# An antibody Fv against an XRE family regulator from Butyricimonas

The binder covers a surface formed by a helix, the loop after it, the start of the next helix, and a neighbouring patch from later in the chain. This surface belongs to an XRE family transcriptional regulator from Butyricimonas, and the sequence used may represent a single domain.

Target sequence: MKTKVQLYTSEKAKQYRLDADMSLRYLGDCLNVSHTFIHDVEDPEKDQAYNLNHINELAKIFKCTLWDFIPEKPL

Starting Fv: VH: EVQLEESGGGLVTPGGSLRLSCAASGYTFSKYTSSWVRQTPEKRLEWVAFILKSGSLKSYPDTVKGRFTISRDDAKNTLYLQMSSLQSEDTAMYYCTRKEKSSLDYWGRGTTLTVSS VL: QAVVTQESALTTSPGETVTLTCRSSTGAVSDDYIRNWVQEKPDHLFTGLIGAEGTRLAGVPVRFSGSLIGGKAALTITGAQTEDEAIYFCALRHNNSKVFGGGTKLTVL

Here is the predicted structure of the unmutated complex.
């Protein structure tokens, strides 16, 4: 089970991926991870979560800030 | 009550330039990804560009890459499409759209671009 | 490279269930595809119906549903109504290119 913070990050990243019309495989390739990892990170019932290095790369990929993936206040 | 209103279409000769605008209202424009889609005279739909809500990431198909630039002004709730080196194949009705989870949920009524000699 | 193919026309009657399909030339459509459905009504009135995960968009009637059937994206209208007469476009993205189908003209008689 993901923590509330991990769920927040996964939801925000999924919004960006879908807005950019990126497949699981394409985003996985950008992050140098498998599409299965992306699938599992986006599944709220799985334990997989993005780490800080992934979040940094997501901000580069989507040309946004790390703050887009991290809640302002603790959850 | 989401409303998108395109403007700036017209008749242009080949090689010309034109800027389309889209005024957005009825929602928080800055929180949504926006895009342009065109419908050709043959009634085929083609995506033209999108710009993420972050404003930095822009994407284009190869058919317009290098000739078209999408941009947004969140303070004015306006989406733009700057077009240059226009060709007859660019003749179409151009729609401003809002993106929600990869889908184009709201569309404007469109503005017509005709490229002909 | 990808060609997205839809039925050119379908006819149904009020109250009937109809399914529109959307096929990719590159292979079977799977969950790895981004799949969208859009409705065009007369005078260029476009609205989105179905998002990438088969989810109805806000305000879309419950009779519309998106699914995967036999390696194709599918739009099902359960209990078609006369106002559903429209052109329905699908869009598929497999690689980095989003491609629209040619549209299906649905007639409700």
């Amino acid at each position: 089970m993901k923590t509330k913070v991990q769920l927040y990050t996964s939801e925000k990243a999924k919004q960006y991926r879908l807005d950019a019309d990126m497949s699981l495989r394409y985003l996985g390739d950008c992050l140098n991870v498998s599409h299965t990892f992306i699938h599992d990170v986006e599944d709220p019932e799985k334990d997989q979560a993005y780490n800080l290095n992934h979040i940094n790369e997501l901000a580069k990929i989507f040309k946004c800030t790390l703050w887009d993936f991290i809640p302002e206040k603790p959850l | 009550e989401v409303q998108l209103e395109e403007s700036g279409g017209g008749l242009v000769t080949p090689g010309g330039s034109l800027r389309l605008s889209c005024a957005a209202s009825g929602y928080t424009f800055s929180k949504y990804t926006s895009s342009w889609v065109r419908q050709t005279p043959e009634k085929r739909l083609e995506w033209v560009a999108f710009i993420l809500k972050s404003g930095s990431l822009k994407s284009y198909p190869d058919t317009v890459k290098g000739r078209f630039t999408i941009s947004r002004d969140d303070a004015k709730n306006t989406l733009y499409l700057q077009m240059s080196s226009l060709q007859s194949e660019d003749t179409a009705m151009y729609y401003c759209t809002r993106k929600e989870k990869s889908s184009l949920d709201y569309w404007g009524r469109g503005t017509t671009l005709t490229v002909s000699s | 490279q990808a060609v997205v193919t839809q039925e050119s026309a379908l006819t149904t009657s009020p109250g009937e269930t109809v399914t529109l399909t959307c096929r990719s030339s590159t292979g079977a459509v799977s969950d790895d595809y981004i799949r969208n459905w859009v409705q065009e009504k007369p005078d260029h009135l476009f609205t989105g119906l179905i998002g990438a995960e088969g989810t109805r968009l806000a305000g879309v009637p419950v009779r519309f549903s998106g699914s995967l059937i036999g390696g194709k994206a599918a739009l099902t209208i359960t209990g078609a109504q006369t106002e559903d007469e429209a052109i329905y476009f699908c869009a598929l993205r497999h690689n980095n290119s989003k491609v629209f189908g040619g549209g299906t003209k649905l007639t409700v008689l």

Binder residues are marked HC for the heavy chain or LC for the light chain, and unmarked residues are the target's. Numbering is sequential along each chain. All structures and changes in binding described here are computed, and none is measured. Each variant is made from and compared with the parent sequence, the best design up to that point.

## The light-chain edge, from Ser23 to Tyr26

LC Asn96Ile, in CDR-L3, leaves predicted affinity essentially unchanged. The asparagine rests against Tyr26, whereas the isoleucine finds no stable partner. That contact appears to contribute little in this parent sequence, which is retained.

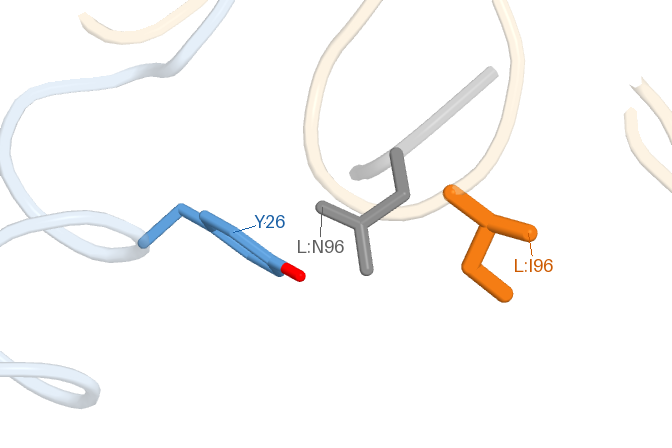
LC Asn96Ile beside Tyr26, with the old side chain in gray, the new one in orange and target residues in blue. Dashes in these pictures mark polar contacts in a single prediction; the text counts only contacts that most of the models share.

At the adjacent position, LC Asn95Asp also makes no appreciable difference to predicted binding and is not adopted. The asparagine has no steady contact and the aspartate only grazes Ser23, so the added charge has little to act on.

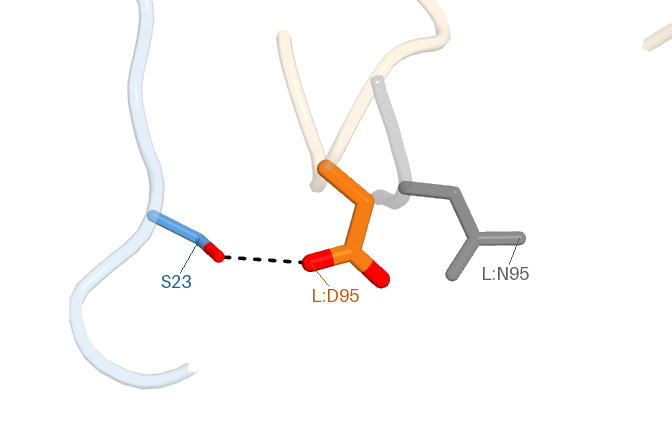
LC Asn95Asp near Ser23.

In CDR-L1, LC Asp32Met is predicted to weaken binding. Methionine lies against Leu24, Arg25 and His35, but it cannot keep the aspartate's salt bridge to Arg25, and the distant hydrogen bond from HC Ser56 to the Lys63 backbone also disappears. Broader packing seems a poor exchange for the charge pair, and the aspartate stays.

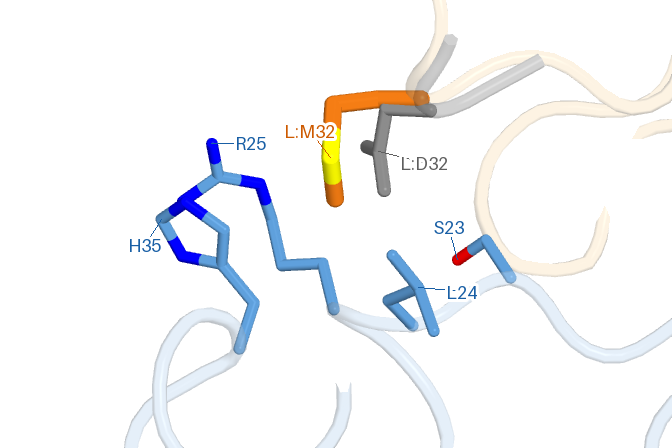
LC Asp32Met with Ser23, Leu24, Arg25 and His35.

## CDR-H2 and the surroundings of Asp21

With HC Leu57Ile, in CDR-H2, the modelled interface deteriorates. Both isomers pack against Phe62 and Lys63, but nearby HC Leu52 loses its contact with Phe62. Isoleucine branches closer to the backbone, which may disturb how the loop settles on this patch. Leucine is kept.

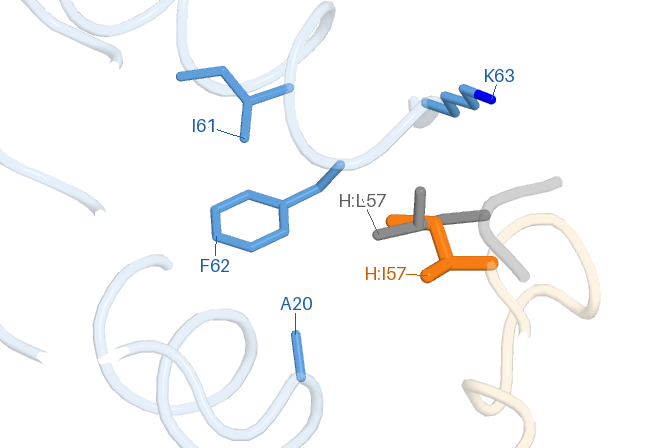
HC Leu57Ile with Ala20, Ile61, Phe62 and Lys63.

HC Ser54Tyr/Leu57Val/Ser102His is predicted to diminish binding sharply and is discarded. In the parent sequence, HC Ser54 touches Cys64, HC Leu57 covers Phe62 and Lys63, and HC Ser102 in CDR-H3 hydrogen-bonds to Asp21. The variant yields no reliable binding geometry. Rings in place of small serines could crowd the interface, but the cause cannot be assigned.

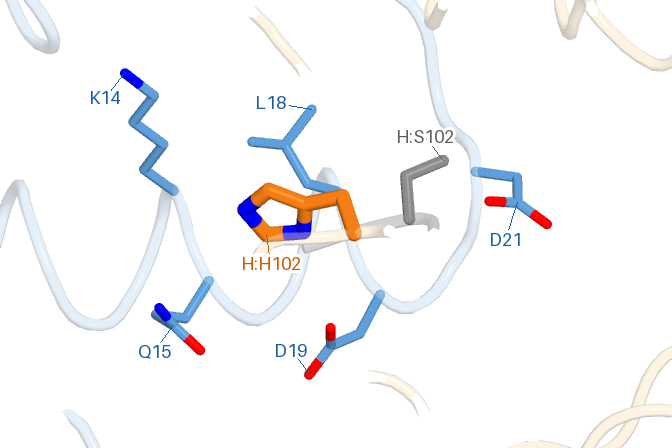
HC Ser102His with Lys14, Gln15, Leu18, Asp19 and Asp21.

Predicted affinity is also far lower for HC Leu52Val with LC Asp32Glu/Lys98Tyr, which is rejected. Here too the complex cannot be modelled with confidence. The substitutions shorten the leucine that spans Tyr16, Asp19, Ala20 and Phe62, lengthen the acid paired with Arg25, and remove a CDR-L3 salt bridge to Asp21. Any of these could contribute.

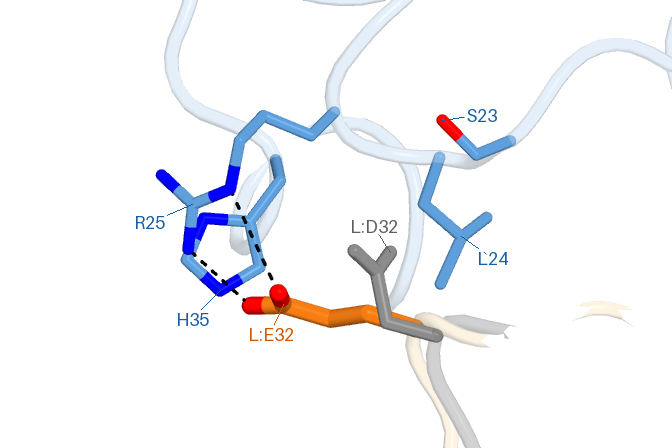
LC Asp32Glu with Ser23, Leu24, Arg25 and His35.

LC Arg93Leu, in CDR-L3, is predicted to strengthen binding. The arginine hydrogen-bonds to the backbone of Ala20 and Asp21, while the leucine gives up those bonds and packs along Asp21, Met22 and Ser23. LC Ile34 also shifts from Met22 to Leu18. With HC Lys99 and LC Lys98 already pairing with Asp21, a compact nonpolar group may fit better than another positive charge. This variant becomes the parent sequence.

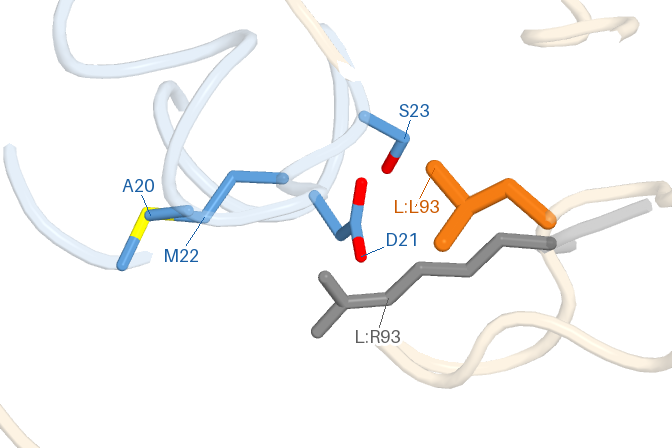
LC Arg93Leu with Ala20, Asp21, Met22 and Ser23.

HC Ser56Asn with LC Lys98Arg is predicted to boost binding further, and both are carried forward. HC Ser56 has no steady contact in the current parent sequence, whereas the longer asparagine packs on Lys63 and hydrogen-bonds to its backbone. The arginine preserves the salt bridge to Asp21. Nearby, LC Asn95 gains a backbone-to-backbone hydrogen bond with Ser23, and LC Asn96 gains a hydrogen bond to Tyr26. Either substitution, or both, could account for the improvement.

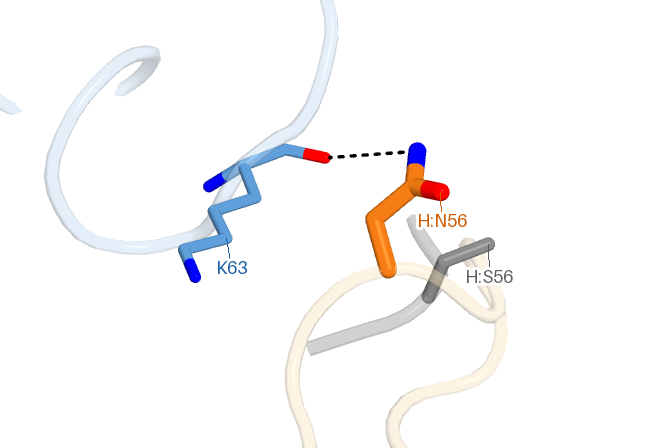
HC Ser56Asn beside Lys63.

## Heavy- and light-chain contacts from Lys14 to Tyr26

The modelled interface deteriorates greatly with HC Lys53Phe/Leu57Ile/Lys99Val, so the parent sequence stands. Phenylalanine extends the lysine's contact with Tyr16 to Gln15 and Asp19, but isoleucine lets go of Lys63. In CDR-H3, valine makes no stable contact where HC Lys99 bonded to the Asp19 backbone and paired with Asp21. Losing that charge pair is a plausible cause, although HC Leu57Ile was already unfavourable alone.

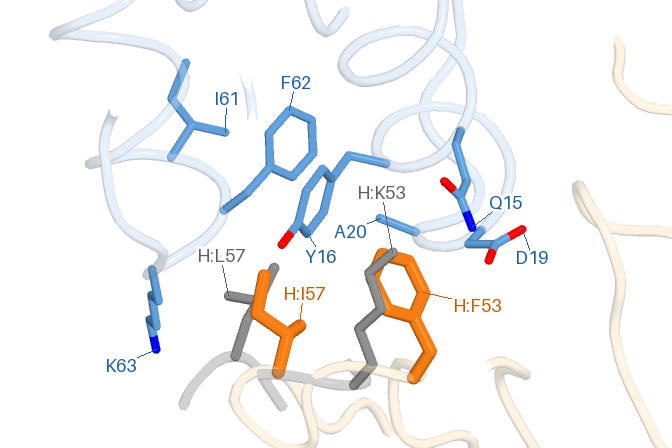
HC Lys53Phe/Leu57Ile with Gln15, Tyr16, Asp19, Phe62 and Lys63.

For HC Ser102Asn with LC Asn95Lys, predicted affinity is lower, and neither is kept. HC Asn102 retains the packing and backbone hydrogen bond that the serine now makes with Leu18. LC Lys95 keeps its bonds to Ser23 and adds contact with Tyr26. These contacts do not explain the decline.

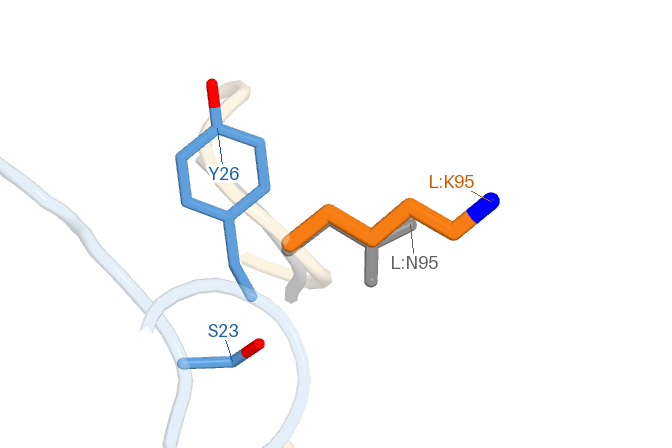
LC Asn95Lys with Ser23 and Tyr26.

HC Thr33Ser with LC Glu53Thr/Asn95Asp is predicted to weaken binding severely and is set aside. In CDR-H1, serine keeps the hydrogen bond to Asp19 but, lacking threonine's methyl group, no longer packs against it. In CDR-L2, the salt bridge to Lys14 disappears with nothing in its place. LC Asp95 touches Tyr26 but keeps only part of the bonding to Ser23, and CDR-H2 loses packing on Tyr16, Phe62 and Lys63. The penalty may be spread across these sites.

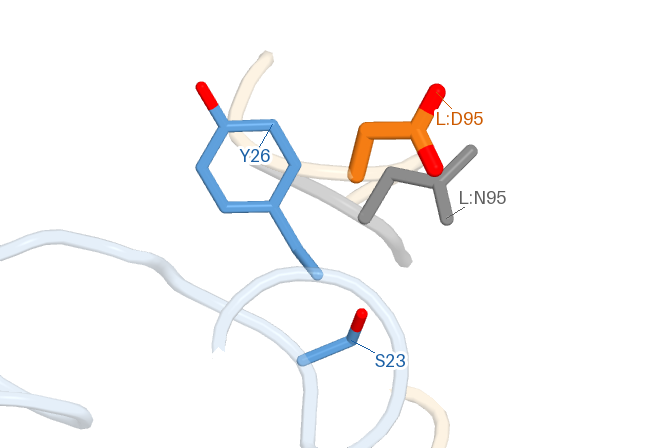
LC Asn95Asp with Ser23 and Tyr26.

HC Lys53Tyr/Leu57Val/Lys99Tyr gives a much lower predicted affinity and is dropped. No dependable pose emerges to compare with the original contacts at Tyr16, Phe62, Lys63, Asp19 and Asp21. Like the earlier variant at these positions, it removes HC Lys99 and puts a β-branched residue at HC 57, so their effects remain entangled.

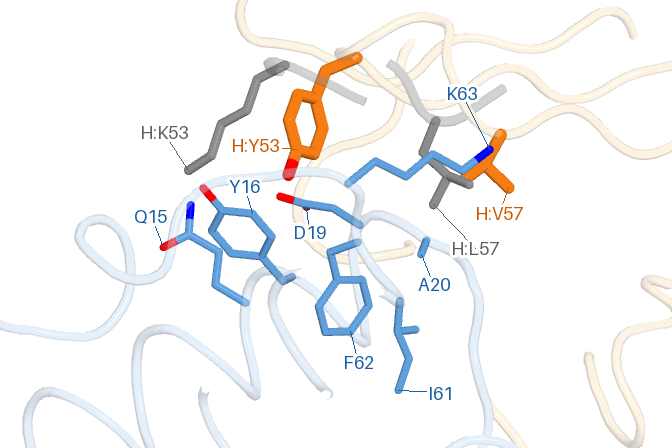
HC Lys53Tyr/Leu57Val with Gln15, Tyr16, Asp19, Phe62 and Lys63.

## The Phe62 patch and the light-chain loops

HC Leu57Glu with LC Leu93Tyr/Arg98Lys is predicted to diminish binding greatly and is not retained. Glutamate keeps the packing on Phe62 and Lys63 and adds a salt bridge to the latter. LC Tyr93 touches Asp21, as the leucine does, and LC Lys98 still pairs with it, but LC Asn95 loses its backbone-to-backbone bond with Ser23. The tyrosine or the return to lysine may unsettle CDR-L3, or an acid may suit the Phe62 patch poorly. The new salt bridge does not rescue the combination.

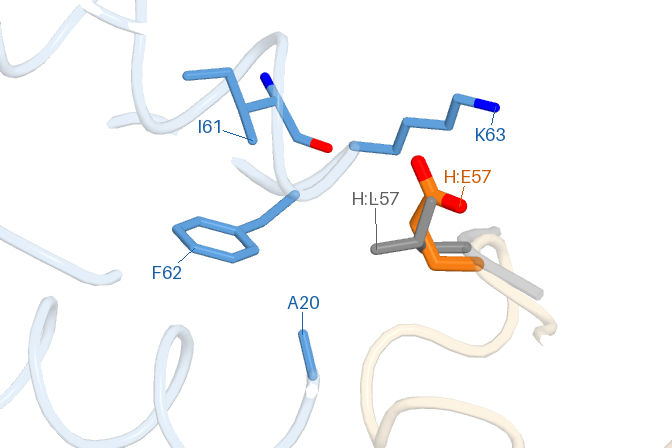
HC Leu57Glu with Ala20, Ile61, Phe62 and Lys63.

Combining HC Leu52Phe with LC Asn96Ile lowers predicted affinity, and the pair is rejected. Phenylalanine covers the same residues as leucine: Tyr16, Asp19, Ala20 and Phe62. Isoleucine touches Tyr26 but cannot hydrogen-bond to it. The HC Thr33 bond to Asp19 and the HC Asn56 packing on Lys63 are also lost.

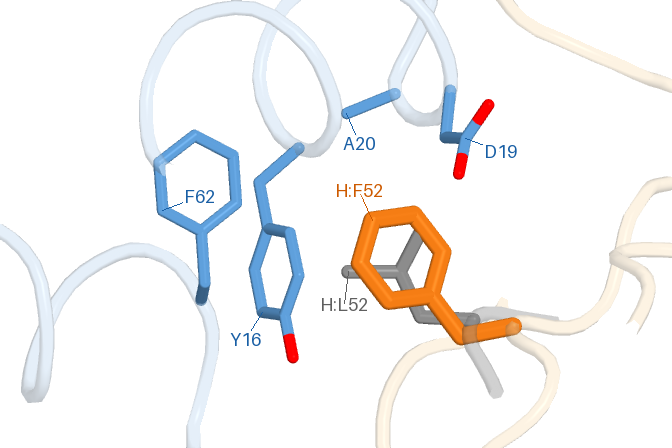
HC Leu52Phe with Tyr16, Asp19, Ala20 and Phe62, in the variant that includes LC Asn96Ile.

HC Leu52Phe alone leaves predicted binding about level, so leucine remains. The ring again keeps the same partners and the HC Thr33 bond again disappears, while LC Asp32 gains a bond to the Arg25 backbone. The comparison points to LC Asn96Ile as the liability in the preceding variant, at least alongside phenylalanine. Its earlier neutrality may reflect a parent sequence in which LC Asn96 had no hydrogen bond to lose.

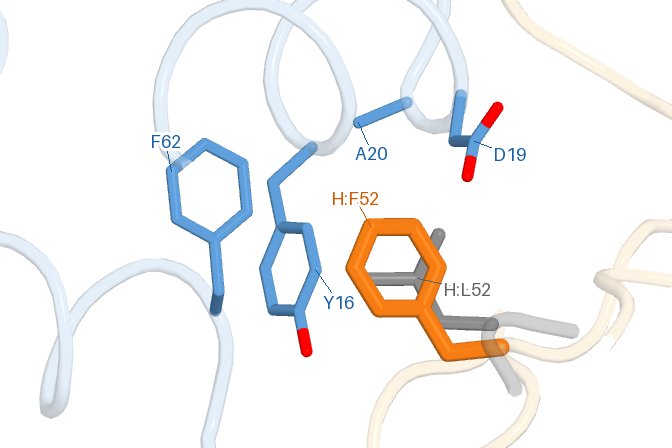
HC Leu52Phe alone with Tyr16, Asp19, Ala20 and Phe62.

With HC Ser54Ala, the modelled interface neither improves nor deteriorates appreciably. Serine only brushes Phe62, Lys63 and Cys64, and alanine is similarly marginal against Tyr16, Lys63 and Cys64. The hydroxyl seems dispensable in this parent sequence, which stays as it is.

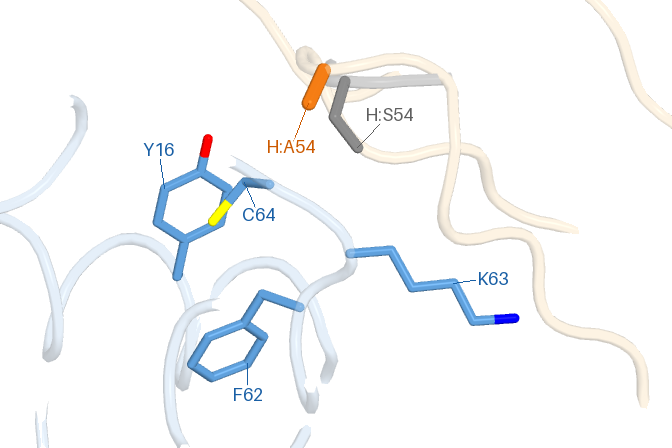
HC Ser54Ala with Tyr16, Phe62, Lys63 and Cys64.

HC Leu57Lys with LC Glu53Tyr/Leu93Ile is predicted to strengthen binding, and all three are adopted. Tyrosine trades the Lys14 salt bridge for packing on Lys14 and Leu18 and a hydrogen bond to Arg17, contacts that threonine did not supply. The lysine's unbranched chain preserves packing on Phe62 and Lys63, and isoleucine still rests on Asp21. Elsewhere, HC Ser54 bonds to the Phe62 backbone and HC Lys101 pairs with Glu11. The tyrosine changes its contacts most, but its share of the gain is not isolated.

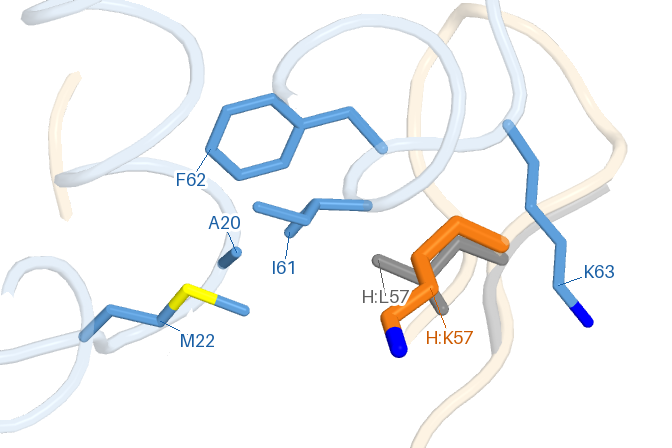
HC Leu57Lys with Ala20, Met22, Ile61, Phe62 and Lys63.

## What the predictions favour on this surface

The best design carries HC Ser56Asn/Leu57Lys and LC Glu53Tyr/Arg93Ile/Lys98Arg. Its interface is modelled with confidence, and its predicted affinity is far higher than that of the starting Fv.

Final Fv: VH: EVQLEESGGGLVTPGGSLRLSCAASGYTFSKYTSSWVRQTPEKRLEWVAFILKSGNKKSYPDTVKGRFTISRDDAKNTLYLQMSSLQSEDTAMYYCTRKEKSSLDYWGRGTTLTVSS VL: QAVVTQESALTTSPGETVTLTCRSSTGAVSDDYIRNWVQEKPDHLFTGLIGAYGTRLAGVPVRFSGSLIGGKAALTITGAQTEDEAIYFCALIHNNSRVFGGGTKLTVL

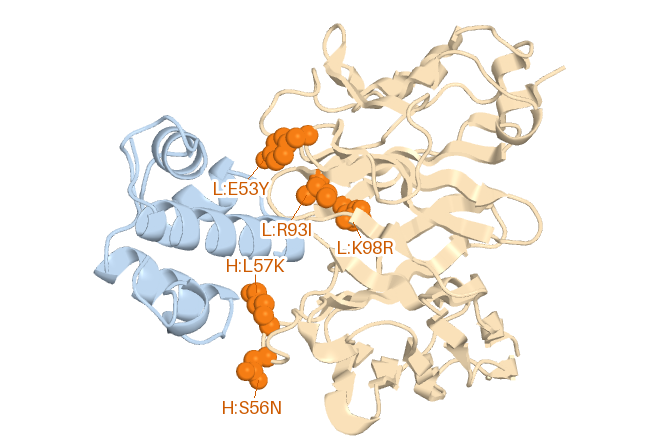
The final complex, with the target in pale blue, the binder in pale orange and side chains that differ from the start as orange spheres.

At the centre, the predictions favour positive side chains at HC 99 and LC 98 facing Asp21, with a medium-sized aliphatic residue at LC 93 and threonine at HC 33 against Asp19. Along the light-chain edge, they favour aspartate at LC 32 for Arg25, and asparagines at LC 95 and LC 96 beside Ser23 and Tyr26. Tyrosine at LC 53 appears to suit the helix face around Lys14, Arg17 and Leu18.

In CDR-H2, the models accept leucine or phenylalanine at HC 52 across Tyr16 and Phe62, and a small residue at HC 54. They favour asparagine at HC 56 reaching the Lys63 backbone, and leucine or lysine at HC 57. Several of these preferences rest on combined substitutions and are correspondingly tentative.

The predictions argue against β-branching at HC 57 and against exchanging the Arg25 salt bridge for nonpolar packing. With less certainty, they also discourage removing HC Lys99, placing an aromatic ring at LC 93, or giving up the hydrogen bond to Tyr26 once it has formed.